The target is UPF0301 protein AMJ59_08385, from Gammaproteobacteria bacterium SG8_31.

Target sequence: MPGTAPGVHAETALSKGKLLVASRELNDPNFQRTVILLTRYSEQGATGLVINRPVAVLPEHVLPEVRGLAYYRGPLFLGGPVETQNILFLIRTATAPTPGRHVFGQTYLSGSRTLLDALSQEAMDASRLRVFAGYAGWAPGQLEQEILRGGWHVVPATEELVFSEAPESVWEMLVPLPRPITAGLTRVLLAMAP

Starting minibinder sequence: MRYDIDDPDFNPDDIRPESEEEAYRHIEELSKAVLEKEGLDPEAFLADPENRAVFDQLYERAKRAQERGVSFGAIAKLALFAMKIYAQHLKAEQ

Structure prediction before any mutation:
Amino acid sequence: MPGTAPGVHAETALSKGKLLVASRELNDPNFQRTVILLTRYSEQGATGLVINRPVAVLPEHVLPEVRGLAYYRGPLFLGGPVETQNILFLIRTATAPTPGRHVFGQTYLSGSRTLLDALSQEAMDASRLRVFAGYAGWAPGQLEQEILRGGWHVVPATEELVFSEAPESVWEMLVPLPRPITAGLTRVLLAMAP
Amino acid sequence: MRYDIDDPDFNPDDIRPESEEEAYRHIEELSKAVLEKEGLDPEAFLADPENRAVFDQLYERAKRAQERGVSFGAIAKLALFAMKIYAQHLKAEQ
């Protein structure tokens, strides 16, 4: 699969636990100005959660059939355009939850309504629990092509970013700082062109 | 004063600047700490006008976030990460 290891530096290689930071040029309304945590990356494609699009309304008003949201006091995030009626959540914990899938560090992904109900009743706060409606998905090869076209910058995730108390500022703070035209390969190519 | 960002007691939420000048200085000192941890000379880095311009853009992003009501502690955590990524990218090009 071309592009599965896109550079010489492991911190920018695609895997679960990386952040995709939308480039300034990405104008798709579903993804412009987003930061996406990759939760799965394999030969079958990728999935991720948009971590910087909280909603303004109470989560129980958006998804009233999910009982755990009645007790949840943190923000609900729009995790992506796929299955927007379904809930996924991230848990920052030292002990692997059951059921749960490891993403990075002490951060796990689950969709278990029973677990969400229990965690919400334990008053787990937004620094340790993040709840998402929907997710982003990529077919095999698709994410690699989007990166080759300059759509995403890949950086390692940290729990401080994913559970940031300022999610709406994350993209602007992280989108690559402008570089002088003299930096790197781009300068060499421009200098060689008549 | 240089920050020790590896100190387990270090907490950006404790930084409460009272002026724009103080906020700029705090972001600059935090950036120096990150640069040093990444193996760069922070004084030489910031003396380079191109790198100073990059730092000033980071500060302008932080200022806009603060104007929207984001706490300085949250801003500082994001700025530390952004500078770390910039430093790592710069090293990768050398």

All structures and binding effects here are model predictions, and experiments might show something different.

R61Y scores far below the starting design. In helix 3 of the binder, R61 hydrogen-bonds to the target backbone at E172, M173, V175 and P176, and lies against L177. With tyrosine there, the binder cannot be placed reliably. A single hydroxyl on a rigid ring probably cannot replace a guanidinium group that donates hydrogen bonds in several directions.

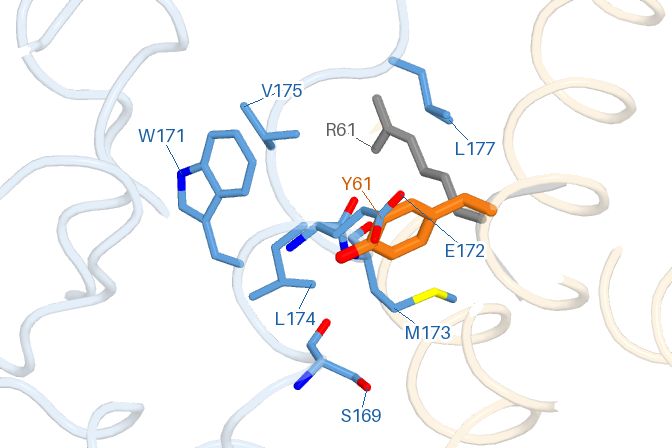
R61Y overlaid on the earlier pose, with the old side chain gray, the new one orange and target residues, including E172, M173, V175 and L177, blue. Here and below, any dashes link polar atoms that lie close in one sampled model; a bond that most other predictions lack is treated as absent in the text.

L90P also brings a large predicted loss. The binder's L90 only grazes target R179, so there is little direct contact to lose, yet the binding mode becomes uncertain. Proline lacks a backbone NH and likely disrupts helix 4, where the neighboring Y86 and E93 both meet the target.

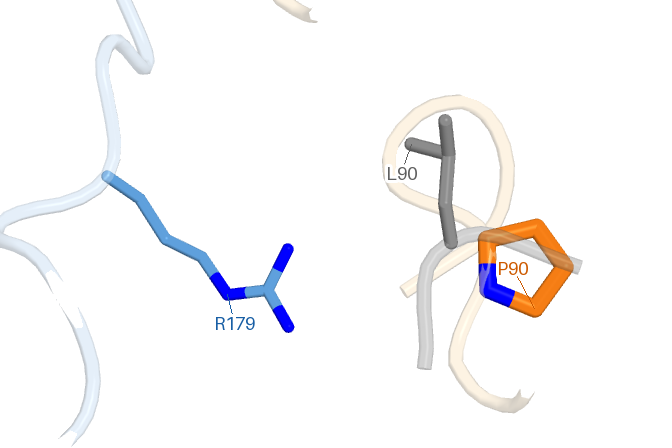
L90P beside target R179.

L58G with F81L is expected to hurt badly. Binder L58 rests on target L177, while F81 covers target V155, T158, L161 and L174, and the variant yields no dependable complex. Both mutations remove hydrophobic surface, and glycine may also loosen helix 3, but their shares of the loss cannot be separated.

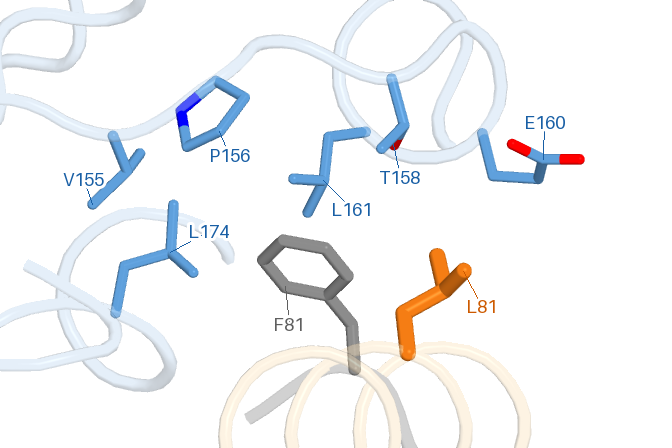
F81L among target V155, T158, L161 and L174.

N51E is predicted to be beneficial, and this variant becomes the current lead. Neither asparagine nor glutamate at this helix 3 position keeps a consistent contact with the target, so the contacts do not explain the gain.

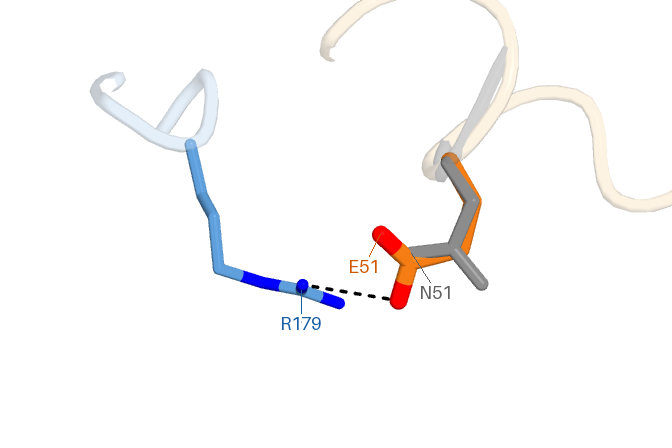
N51E and target R179, with the old binder overlaid on the new pose.

When A65R and L78F are added to the current lead, predicted affinity falls sharply. Binder A65 just brushes target S169, and L78 nestles against target S169, V170 and M173. The variant has no clear docking arrangement. Both replacements are larger and may crowd this closely fitted patch, though this variant cannot separate their effects.

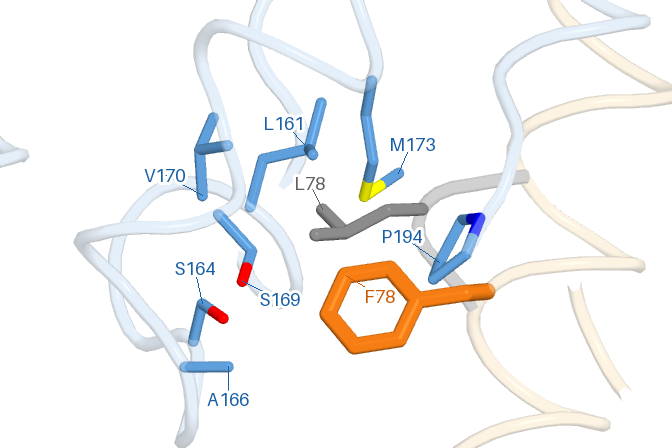
L78F near target S169, V170 and M173.

The pair A62V and A65L scores far below the current lead. Binder residue 62 still only skims target M173, while L65 now presses on S169 and M173. Elsewhere, binder R61 loses its packing against target E172, and binder V70 loses target A166. The added bulk may make its new contacts at the cost of the surrounding fit.

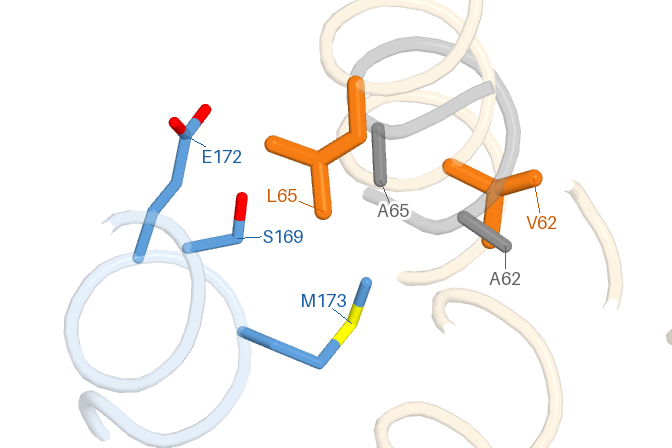
A62V and A65L facing target S169, E172 and M173.

A65V alone gives a predicted loss. Valine reaches target S169 and M173, where alanine hardly met S169, so more contact does not automatically improve the prediction. Valine's weaker preference for helices could be a cost, but the contacts themselves offer no explanation.

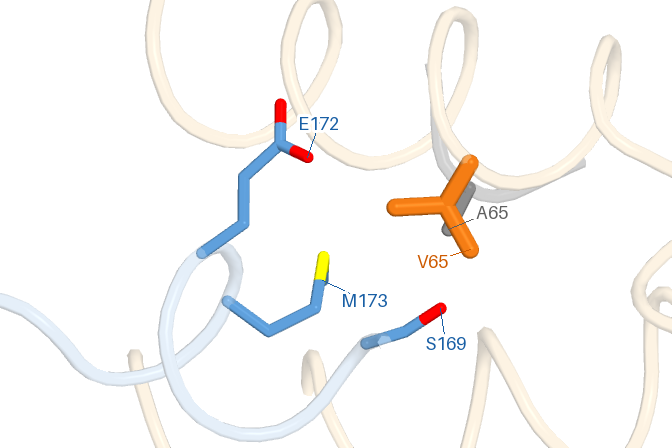
A65V facing target S169, E172 and M173.

A82F is predicted to be strongly deleterious. In binder helix 4, A82 sits just within reach of target M173, and with phenylalanine the model finds no trustworthy placement. The light contact of alanine probably marks a narrow gap with too little room for an aromatic ring.

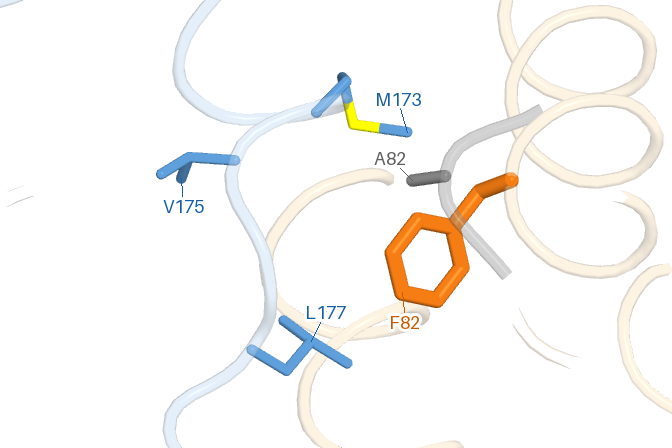
A82F near target M173, V175 and L177.

Combining E50P, L78F and Y86R produces a large predicted loss. Binder E50 has no stable target partner in the current lead, whereas L78 meets target S169, V170 and M173, and Y86 leans on target L177. The new complex is too uncertain to read. A proline in helix 3, extra bulk at 78 and a charge beside a target leucine are all plausible causes. Both variants containing L78F fare badly, which is suggestive without isolating it.

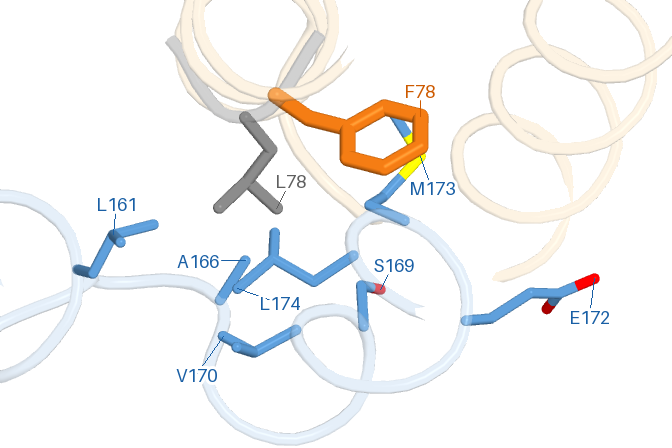
L78F overlaid on the earlier pose, near target S169, V170 and M173.

With Q57E, predicted affinity rises, and the mutation joins N51E in the current lead. Glutamate lies against target L177 and P178, as glutamine did. The new contact appears elsewhere, a salt bridge from binder E93 to target R187. That bridge may contribute, and extra negative charge may suit a target segment carrying R179 and R187.

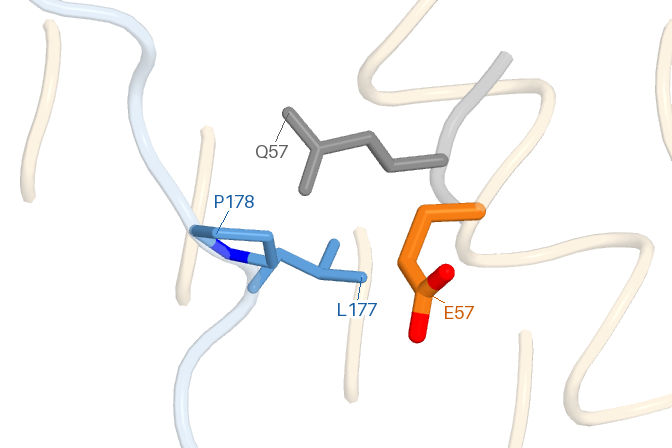
Q57E beside target L177 and P178.

R64Y is expected to hurt severely. Binder R64 forms a salt bridge with target E172, and after the mutation the binder's position is unresolved. Tyrosine removes the positive charge and adds a stiff ring, which likely suits this acidic partner poorly.

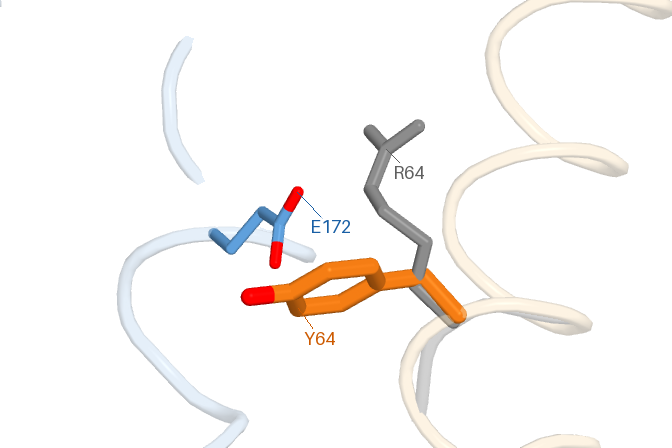
R64Y overlaid on the earlier pose, beside target E172.

F81R with H89R scores above the current lead, and both are carried forward. Binder R81 keeps contact with target L161 and L174, presumably through its aliphatic stem, but gives up V155 and T158. Binder E50 also loses a contact with target T182. Where H89 only grazed target R179, R89 lies along it and hydrogen-bonds to the target backbone at L177. This bond may outweigh the closeness of two positive charges, although neither mutation can be credited separately.

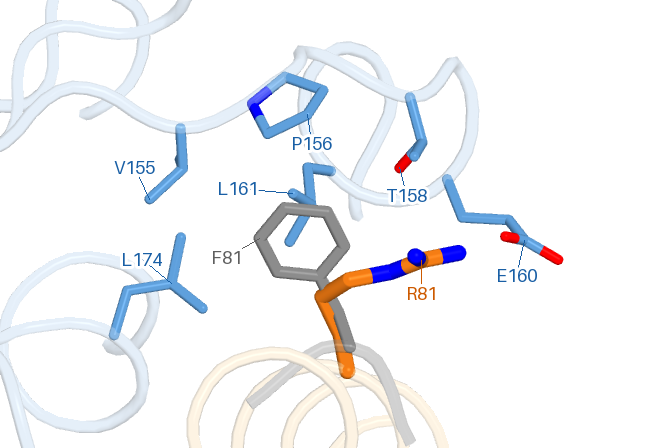
F81R among target V155, T158, L161 and L174.

With E57A, R64N and L90I together, predicted affinity falls. Binder A57 retains little of glutamate's contact with target L177, and N64 makes a hydrogen bond to target E172 in place of the salt bridge. I90 settles against target R187, which leucine scarcely reached. That addition apparently does not make up for the weaker interactions along helix 3.

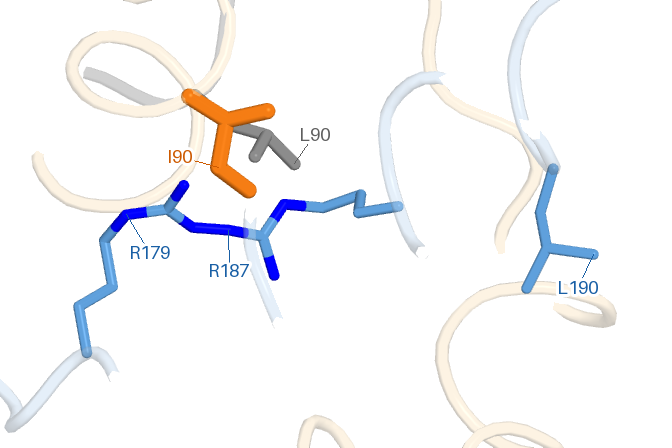
L90I near target R179, R187 and L190.

I27L, A65V and R81N together give a predicted gain, and all three enter the current lead. Binder residue 27, in helix 1, has no lasting target contact before or after. V65 again meets target S169 and M173. N81 lets go of target L174, keeps L161 and hydrogen-bonds to T158 and E160, while binder K77 gains contact with E160. A short amide seems well matched to this polar edge. Since A65V alone hurt an earlier lead, the gain may come from the other mutations or from the changed context.

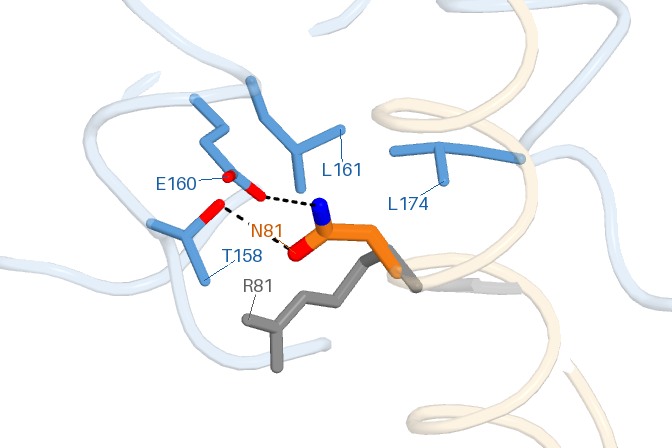
R81N among target T158, E160, L161 and L174.

The variant with A82V, Y86R and A92G, all in binder helix 4, is predicted to be strongly deleterious. V82 presses on target M173 and L174, which alanine only brushed, and G92 comes just within reach of target E11. R86 keeps neither of tyrosine's contacts with target L177 and R179. The binder shifts, and its E50, L58 and V70 lose target P180, L177 and A166, respectively. Crowding at 82, a positive charge near target R179 or a helix loosened by glycine could each contribute.

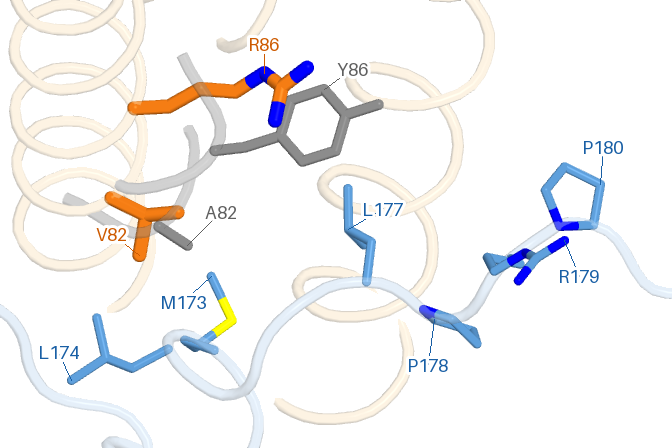
A82V and Y86R near target M173, L174, L177 and R179.

The combination of E57M, A79V and E93R scores below the current lead. Binder residue 57 shifts from target L177 to P178, and residue 79 remains at the fringe of target M173. R93 loses the salt bridge and packing that glutamate had with target R179. Binder I85 gains target L174, binder L78 loses target V170, and the charge of binder R89 no longer sits close to R179. The charge reversal is a plausible cause of the loss, but it is not isolated.

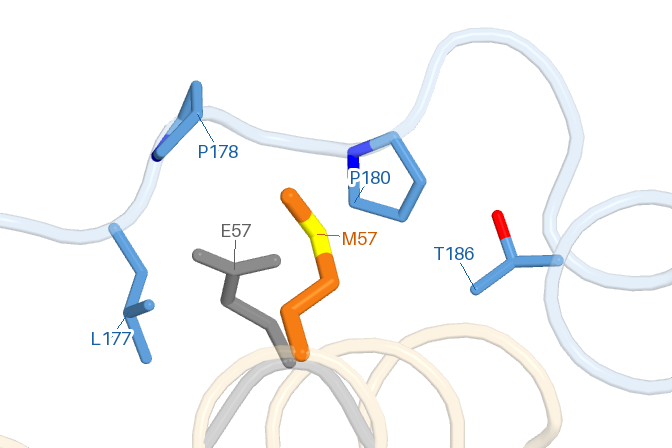
E57M near target L177 and P178, with the old binder overlaid on the new pose.

The best design carries I27L, N51E, Q57E, A65V, F81N and H89R. It scores far above the starting design, and its interface is predicted with confidence.

Final minibinder sequence: MRYDIDDPDFNPDDIRPESEEEAYRHLEELSKAVLEKEGLDPEAFLADPEERAVFDELYERAKRVQERGVSFGAIAKLALNAMKIYAQRLKAEQ

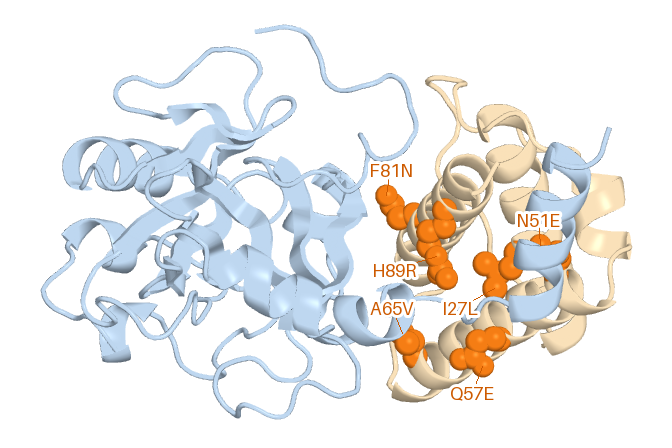
The final complex, with the target pale blue, the binder pale orange and side chains that differ from the start as orange spheres.

The predictions favor a binder whose helices 3 and 4 combine hydrophobic contact with well-placed polar groups. Arginine at binder position 61 grips the target backbone between E172 and P176, and arginine at 89 adds a backbone bond at L177. Complementary charges flank these: binder R64 and R68 pair with target E172, binder K77 with target E165, and binder E93 with target R179. Binder V54, L58 and Y86 surround target L177, and binder L78 fits against target V170 and M173. Glutamate is favored at binder positions 51 and 57, for less evident reasons. Position 81 need not be aromatic, since asparagine there can bond to target T158 and E160.

The predictions disfavor tyrosine at binder positions 61 and 64, proline at 90 and phenylalanine at 82. Variants with several mutations also argue, less directly, against large side chains at 65, phenylalanine at 78, glycine at 58 and arginine at 86 or 93.